The surface this binder covers is a mixed patch, where loops rich in bulky and polar side chains run beside the exposed face of a few β-strands. It belongs to a Cupin 2 conserved barrel domain-containing protein from Polynucleobacter asymbioticus, and the sequence used may be one domain of it. Cupins take their name from their small, barrel-shaped fold. The binder is a nanobody, a single antibody domain that reaches its target mainly through three loops, CDR1, CDR2 and CDR3.

Every structure and every change in binding described here was computed by a structure prediction model, from its own confidence in the interface; nothing was measured in a laboratory.

Target sequence: MRCIRLWTDAEGISRFEEGRIALKDGGTVNFLSDKFSTKSISFAETKAGESLQWHNAPAKQFVITLRGTLDFWNKVDEHVVITPGDILLAEDVTGPGHSWKLIGDDPWRRAYVILETDGDLAFIKN
Starting nanobody sequence: QVQLVESGGGLVQAGGSLRLSCAASGSISSLNEMGWYRQAPGKQRELVATINTDGETFYADSVKGRFTISRDNAKNTVYLQMNSLKPEDTAVYYCRHLNYYGSDPIEYWGQGTQVTVSS

The predicted pose of the binder on its target:
């Protein structure tokens, strides 16, 4: 379960860190994460072909992409591509933030999960 | 809809001070970020300072220690106190309001206010 951690470094630059959601052997056919307290869940869809320039995250949150392919980039022109099933751990709540654009003809369908706990506990860097 | 009105620009001598204000009105969400950007002739618009609803701030390196951003949540107004002004601070200063409906931002810009710093 691919996860990209998006965070603000000491210089105020949004950074991407490749990793995964921590899953433990559930003892049968399952691999399970720990439980995380959340503040809210919401859903959104954006028309194909759209983009959004420089913004930060409103709160520390998971962004779970259900449909669409996106190019995300930061102020130092580092890029990551997000595809359906990928999880973005968005923690860049300060600084100039990031930009994104939709690639291809699909809309971006996603869930936002605003966290009460430290989302870094879910994240294992690659 | 959010409307933004900037004020406080003008002509000032190097080493002087100005205080910019930006009043936001309309449908303002509880989760938002206000900030100041500037654009000098022939240059790209650049971030100057931001402040979110939690009071967390960010400053560009070029203004750290000289500029202070603050907000009055009751008035939905953001301020930029600009001290020790330099000629390179000359630009049109724009207020930006990121209004988050859920987790999706809608971006609003003011019309801009000119700041001119003479040597």
């Amino acid at each position: 379960m691919r996860c990209i951690r998006l965070w603000t470094d000491a210089e105020g630059i949004s950074r991407f860190e490749e990793g995964r959601i921590a899953l433990k052997d559930g003892g049968t056919v399952n691999f399970l994460s720990d439980k995380f307290s959340t503040k809210s869940i919401s859903f959104a869809e954006t028309k194909a072909g759209e983009s959004l320039q420089w913004h930060n995250a409103p709160a520390k949150q998971f962004v779970i992409t259900l449909r669409g392919t996106l190019d995300f980039w930061n102020k130092v022109d580092e890029h990551v591509v997000i595809t359906p099933g990928d999880i973005l751990l968005a923690e860049d709540v300060t600084g100039p933030g990031h930009s994104w654009k939709l690639i291809g003809d699909d809309p971006w369908r996603r869930a936002y999960v605003i966290l009460e706990t430290d989302g870094d506990l879910a994240f294992i860097k690659n | 809809q959010v409307q933004l009105v900037e004020s406080g620009g003008g002509l000032v001598q190097a080493g002087g001070s100005l205080r910019l204000s930006c009043a936001a009105s309309g449908s303002i969400s509880s989760l938002n970020e206000m900030g100041w950007y500037r654009q000098a002739p022939g240059k790209q618009r650049e971030l100057v300072a931001t402040i979110n609803t939690d009071g967390e701030t960010f400053y560009a390196d070029s203004v750290k220690g000289r500029f202070t951003i603050s907000r009055d949540n009751a008035k939905n107004t953001v301020y930029l106190q600009m001290n020790s002004l330099k000629p390179e601070d000359t630009a049109v200063y724009y207020c930006r309001h990121l209004n988050y409906y859920g987790s999706d931002p809608i971006e609003y810009w003011g019309q801009g206010t000119q700041v001119t710093v003479s040597s």

Residues are numbered sequentially along each chain, so the nanobody numbers may differ from standard antibody schemes.

In the starting model, CDR3 did most of the work. Its R96 hydrogen-bonded to the backbone of the target's W54, L98 packed on H55, and Y100 both hydrogen-bonded to N56 and packed on P58. Further along, S103 hydrogen-bonded to Q61 and packed on Y112, D104 formed a salt bridge with R110 and also contacted Y112, and P105 lay against L52 and H55. CDR2 added E56 on T94 and F58 on G12, G95 and P96. CDR1 gave a hydrogen bond from E33 to N56, and the framework residue L47 packed on P96. This design was the first reference. Each step changed one residue of the current reference, and a mutation was carried forward only if predicted affinity rose.

## Step 1: Y100→W

The first mutation replaced Y100, in CDR3, with tryptophan. Predicted affinity fell sharply, and the reference stayed as it was. Y100 had hydrogen-bonded to N56 of the target, through both its backbone and its side chain, while its ring packed on P58. With W100 the model no longer settled on a confident placement of the nanobody, so no new contacts can be read. Tryptophan is aromatic too, but it is bulkier and lacks tyrosine's hydroxyl, which probably made it a poor substitute here.

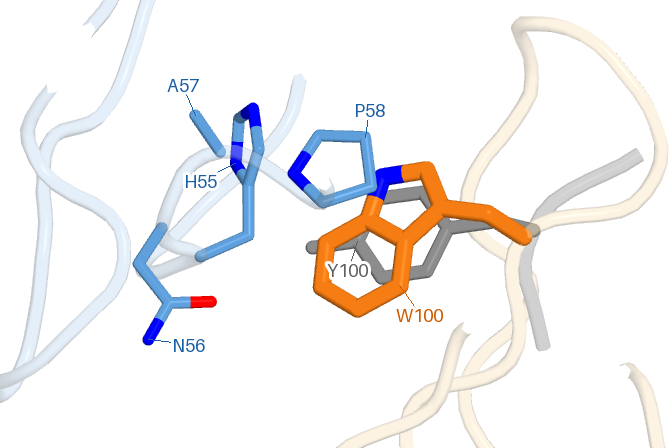
Close-up of Y100→W, with the old side chain in gray, the new one in orange and the target's H55, N56, A57 and P58 in blue. The close-ups each come from a single predicted structure, whose polar contacts are dashed; the discussion ignores those that don't recur across predictions.

## Step 2: D104→A

Next, D104 in CDR3 became alanine. Predicted affinity rose, and this variant became the reference. The aspartate had paired with the target's R110 and had both hydrogen-bonded to and packed on Y112; A104 kept only the packing on Y112. The modelled pose also shifted. R96 gained a hydrogen bond to the backbone of Q53 and E107 came to pack on L52, while E33 lost its bond to N56, L47 its packing on P96 and E56 its packing on T94. Losing a salt bridge would usually be expected to hurt. Because so much moved at once, the contacts do not show which change accounts for the gain.

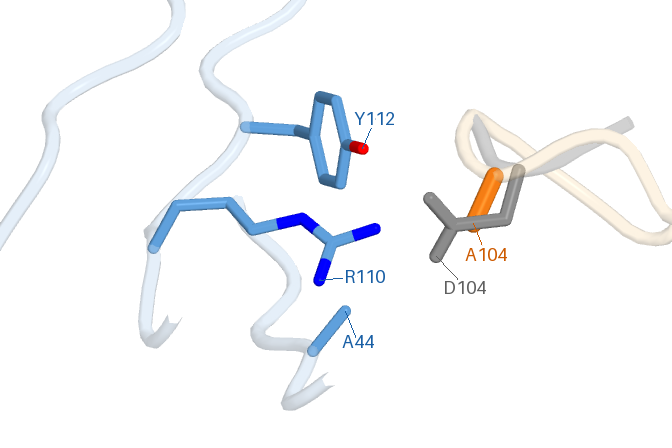
Close-up of D104→A with the target's A44, R110 and Y112.

## Step 3: L98→F

Phenylalanine then took the place of L98, in the middle of CDR3. The result was a large fall in predicted affinity, so the D104→A design remained the reference. L98 had packed on H55 of the target. F98 left the model without a confident pose, and its contacts are therefore unknown. Both side chains are hydrophobic, so greasiness alone was evidently not enough; the larger, flat ring may simply have fitted less well than leucine.

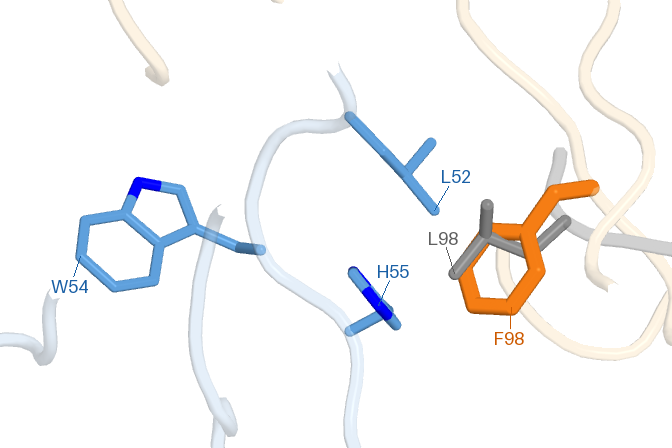
Close-up of L98→F with the target's L52, W54 and H55.

## Step 4: P105→D

At P105, near the end of CDR3, the mutation was to aspartate. Predicted affinity dropped a long way, and the reference did not change. The proline had packed on the target's L52 and H55, and with D105 the prediction lost its confident pose. A likely reason is that a charged side chain is a poor partner for a nonpolar one such as L52.

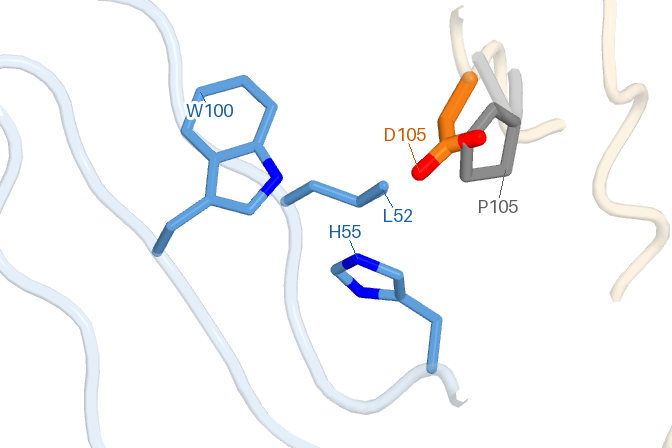
Close-up of P105→D with the target's L52, H55 and W100.

## Step 5: S103→L

S103, also in CDR3, was changed to leucine. Here too predicted affinity fell steeply, and the reference was kept. The serine had hydrogen-bonded to the target's Q61 and packed on Y112. Once it was L103, no confident pose emerged. Leucine is larger and has no polar group in its side chain, so it could not have replaced the bond to Q61, and its bulk may also have been unwelcome.

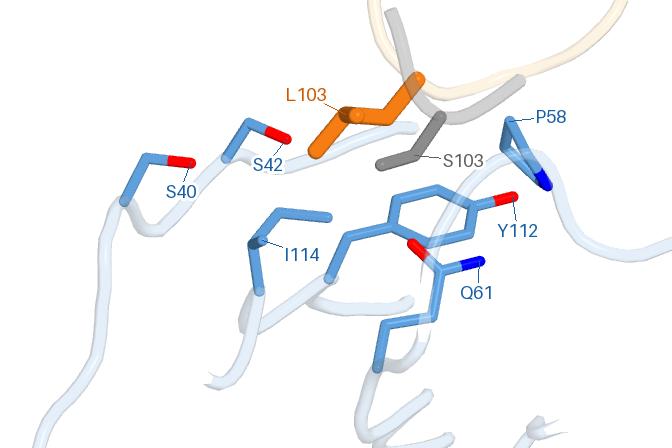
Close-up of S103→L with the target's S40, S42, P58, Q61, Y112 and I114.

## Step 6: F58→Y

In CDR2, F58 was replaced by tyrosine. Predicted affinity rose again, and the new reference carried both D104→A and F58→Y. In the shifted pose F58 had packed on the target's P96 alone; Y58 kept that contact and also packed on K75. The two side chains differ only by a hydroxyl group, so the added polarity probably suited a spot that has a lysine beside a proline.

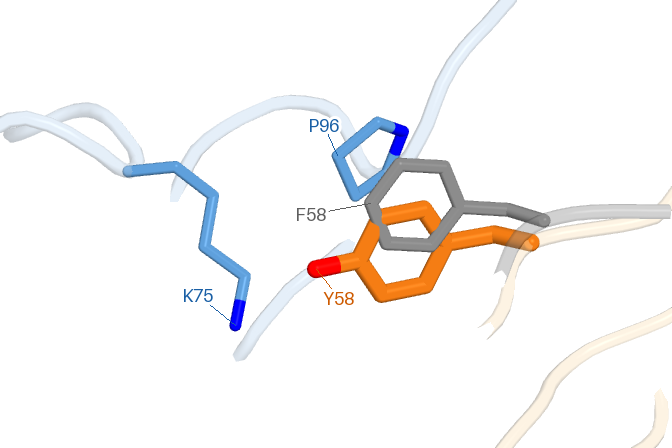
Close-up of F58→Y with the target's K75 and P96.

## Step 7: R96→S

The mutation at R96, near the start of CDR3, was to serine. It brought a large fall in predicted affinity and left the reference unchanged. The arginine side chain had hydrogen-bonded to the backbone of Q53 and W54 in the target. S96 gave no confident pose. Serine can form hydrogen bonds, but it is far shorter, so it probably could not span the same distance.

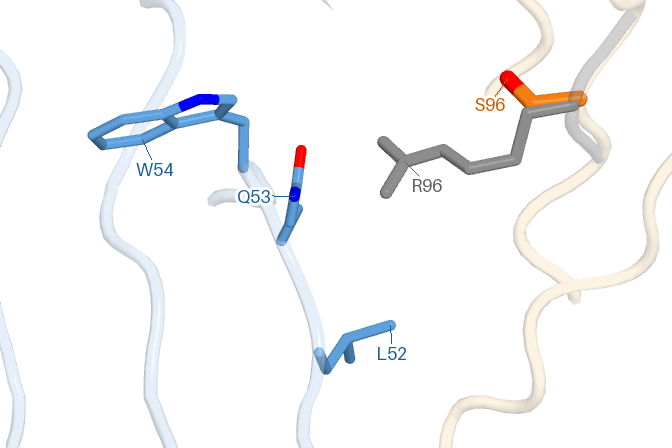
Close-up of R96→S with the target's L52, Q53 and W54, the variant laid onto the earlier design's pose.

## Step 8: Y100→S

Y100 was tested again, this time as serine. Predicted affinity fell heavily, as it had with tryptophan, and the reference stood. In this reference Y100 hydrogen-bonded to the backbone of the target's N56 and packed on P58. The serine variant had no confident pose. Serine keeps a hydroxyl but has no ring, whereas tryptophan has rings but no hydroxyl. Taken together, the two results suggest that the site needs both features, at tyrosine's size.

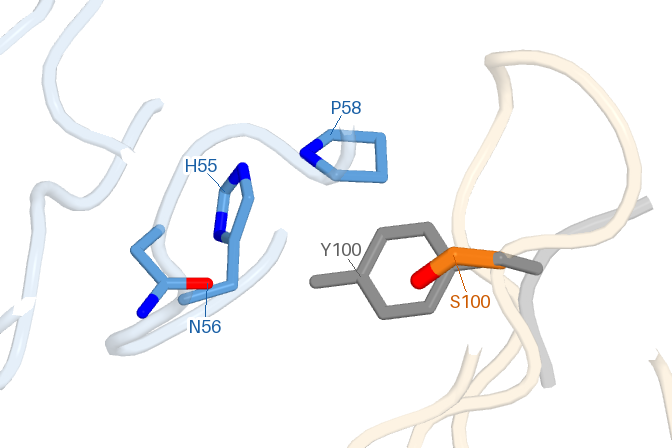
Close-up of Y100→S with the target's H55, N56 and P58.

## Step 9: Y58→G

The tyrosine now at position 58 of CDR2 was cut back to glycine. Predicted affinity fell, though less drastically than in the step before, and Y58 was retained. Its packing on the target's K75 and P96 shrank to a faint touch on P96. Nearby, the backbone of Y59 gained a hydrogen bond to K75, and D61 gained a salt bridge with the same lysine. These did not make up the difference, probably because glycine has no side chain with which to cover the surface.

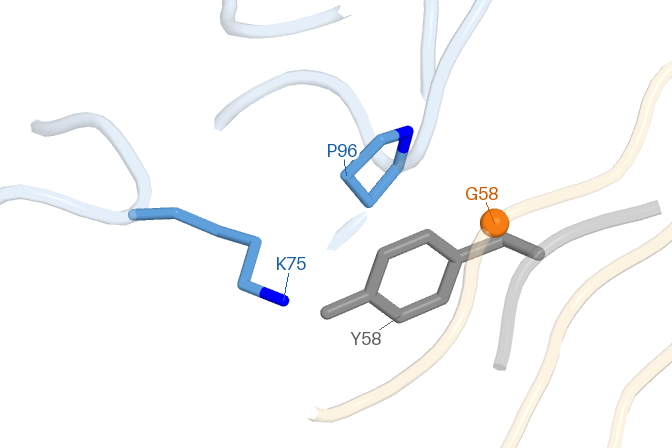
Close-up of Y58→G with the target's K75 and P96.

## Step 10: A104→V

Position 104 in CDR3, alanine since the second step, was changed to valine. Predicted affinity rose, and A104→V joined the reference. The listed contact was the same before and after: packing on the target's Y112. Valine is the larger hydrophobic side chain, so it may simply have filled that contact better.

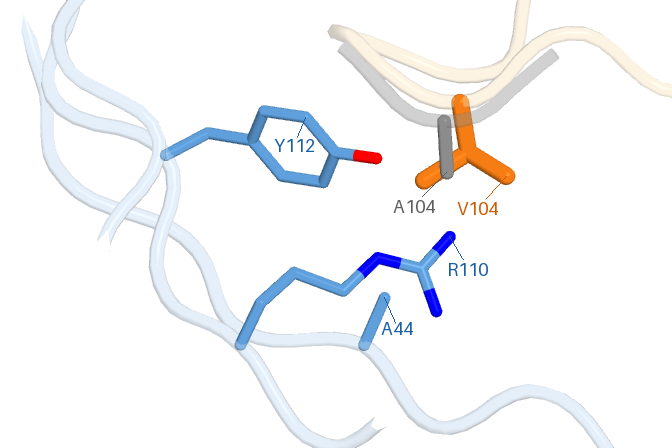
Close-up of A104→V with the target's A44, R110 and Y112.

## Step 11: L98→M

Methionine was tried at L98 in CDR3. Predicted affinity fell by a large margin, and the leucine stayed. L98 had packed on the target's H55, while M98 made only glancing contact with W54 and H55. Methionine is hydrophobic and close to leucine in size, but it is unbranched and more flexible. With phenylalanine also disfavored, shape seems to matter here as well as greasiness.

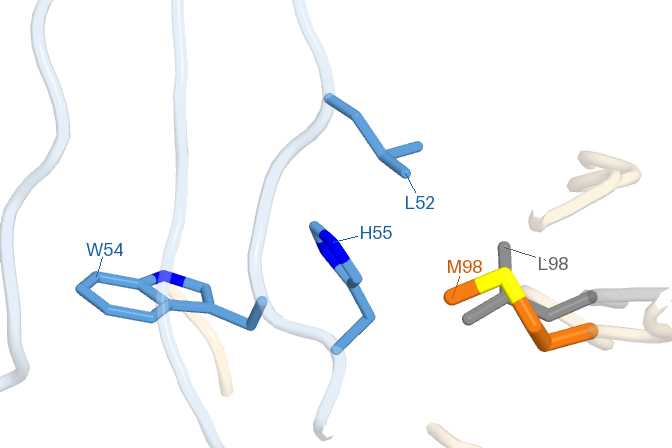
Close-up of L98→M with the target's L52, W54 and H55.

## Step 12: S103→G

At S103 in CDR3, glycine replaced serine. Predicted affinity fell, less severely than it had with leucine, and the reference held. The hydrogen bond to the target's Q61 and the packing on Y112 were gone, leaving only light touches on S42, P58, Q61, Y112 and I114. Glycine is small enough but has no side chain to bond with, so a small polar group looks like the better match.

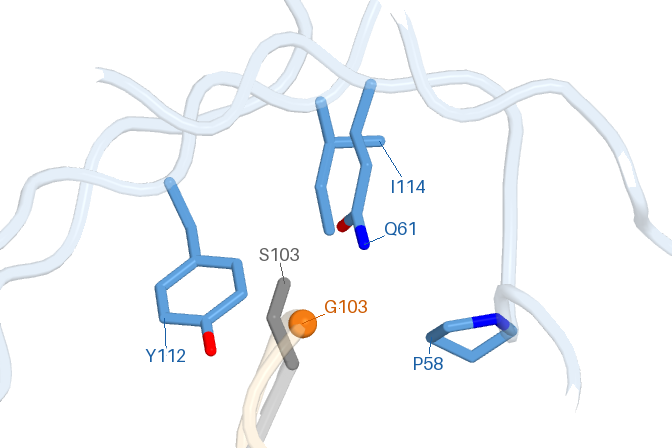
Close-up of S103→G with the target's P58, Q61, Y112 and I114.

## Step 13: L31→I

L31, in CDR1, became isoleucine. Predicted affinity stayed about level, so the reference was not replaced. The leucine had packed on the target's P58, and I31 held no steady contact with the target. That this loss cost so little suggests that the contact contributed little in the model.

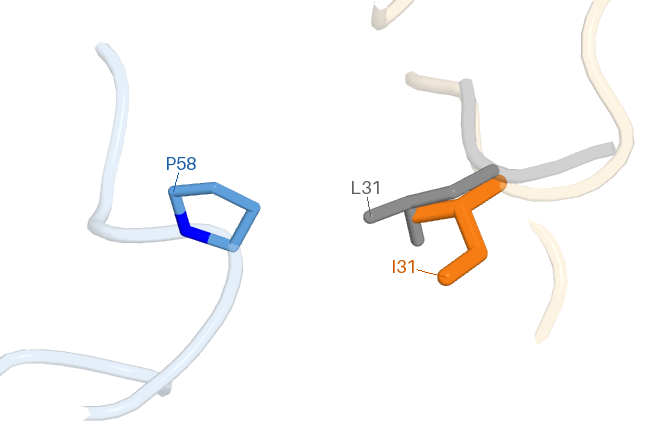
Close-up of L31→I with the target's P58.

## Step 14: Y58→R

Arginine was placed at Y58 in CDR2. Predicted affinity fell, and the tyrosine was kept. Y58 had packed on the target's K75 and P96. R58 hydrogen-bonded to the backbone of W54 and P96 and packed on both, and L98 newly packed on L52, but the contact with K75 disappeared. Arginine and lysine are both positively charged, so repulsion may explain part of the fall despite the new bonds.

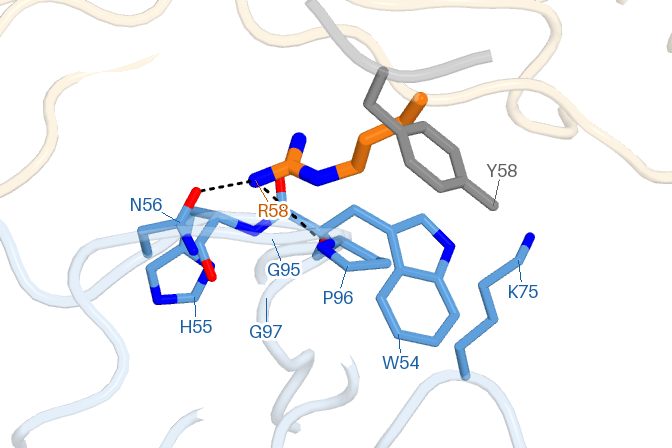
Close-up of Y58→R with the target's W54, H55, N56, K75, G95, P96 and G97.

## Step 15: E33→Q

E33, in CDR1, was changed to glutamine. Predicted affinity barely moved, and the reference was retained. The glutamate had only grazed the target's W54, and Q33 grazed W54 and N56. Elsewhere, E56 gained packing on T94 and a hydrogen bond to the backbone of G95, yet no clear benefit followed. The side chain's charge seems to matter little at so light a contact.

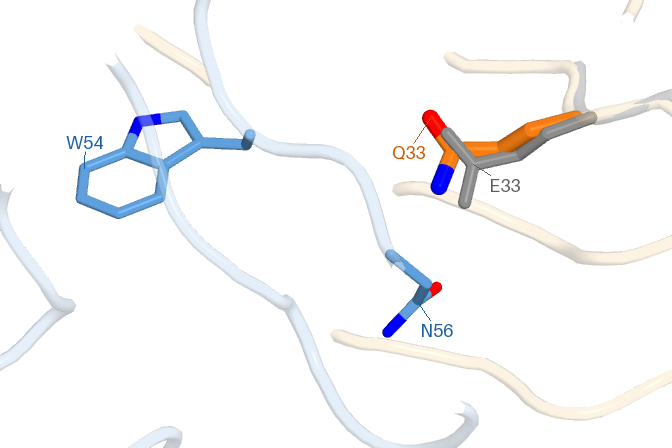
Close-up of E33→Q with the target's W54 and N56.

## The design that came through

The best design was the one reached at step 10. It differs from the start by F58→Y and by D104→V, the latter reached through alanine. Its predicted affinity is far higher than the starting design's, though the model is only moderately confident in the interface.

Final nanobody sequence: QVQLVESGGGLVQAGGSLRLSCAASGSISSLNEMGWYRQAPGKQRELVATINTDGETYYADSVKGRFTISRDNAKNTVYLQMNSLKPEDTAVYYCRHLNYYGSVPIEYWGQGTQVTVSS

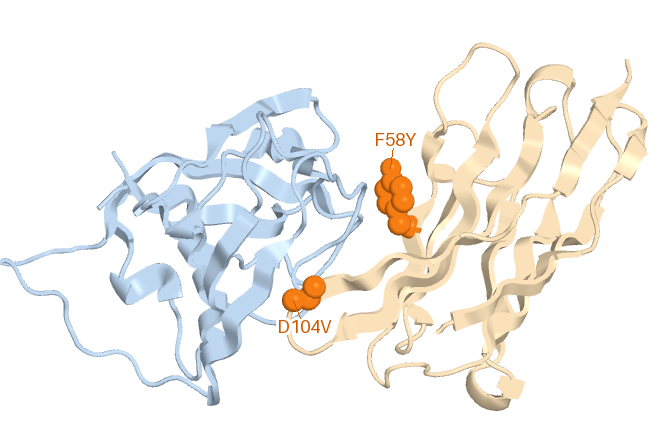
The whole final complex, with the target in pale blue, the nanobody in pale orange and the side chains that differ from the start as orange spheres.

## What this target wants from a binder

The predictions favor a CDR3 that keeps its character at several positions. Position 100 calls for tyrosine, whose ring lies on the target's P58 and whose side chain bonds to the backbone of N56; neither tryptophan nor serine could stand in. Position 96 favors a long, polar arginine that reaches the backbone of Q53 and W54. Position 98 favors leucine against H55, and even similar hydrophobic residues did poorly. Position 103 suits a small polar serine facing Q61 and Y112, rather than a bulky greasy residue or none at all. At position 105, proline beside L52 was much preferred to a negative charge.

Position 104 favors a compact hydrophobic side chain on Y112. Valine outdid alanine there, but the earlier gain from removing aspartate came with a shifted pose, so the lost charge cannot be given all the credit. In CDR2, position 58 favors an aromatic residue over K75 and P96, with tyrosine ahead of phenylalanine; glycine left the surface bare, and arginine set a positive charge near a lysine. Positions 31 and 33 in CDR1 tolerated the one close substitution tried at each, so they look like freer ground for other needs.

The broader lesson is that contacts are not simply additive. In these predictions a salt bridge could be given up with a gain, and new hydrogen bonds could arrive with a loss. Whether any of these designs really binds remains to be tested.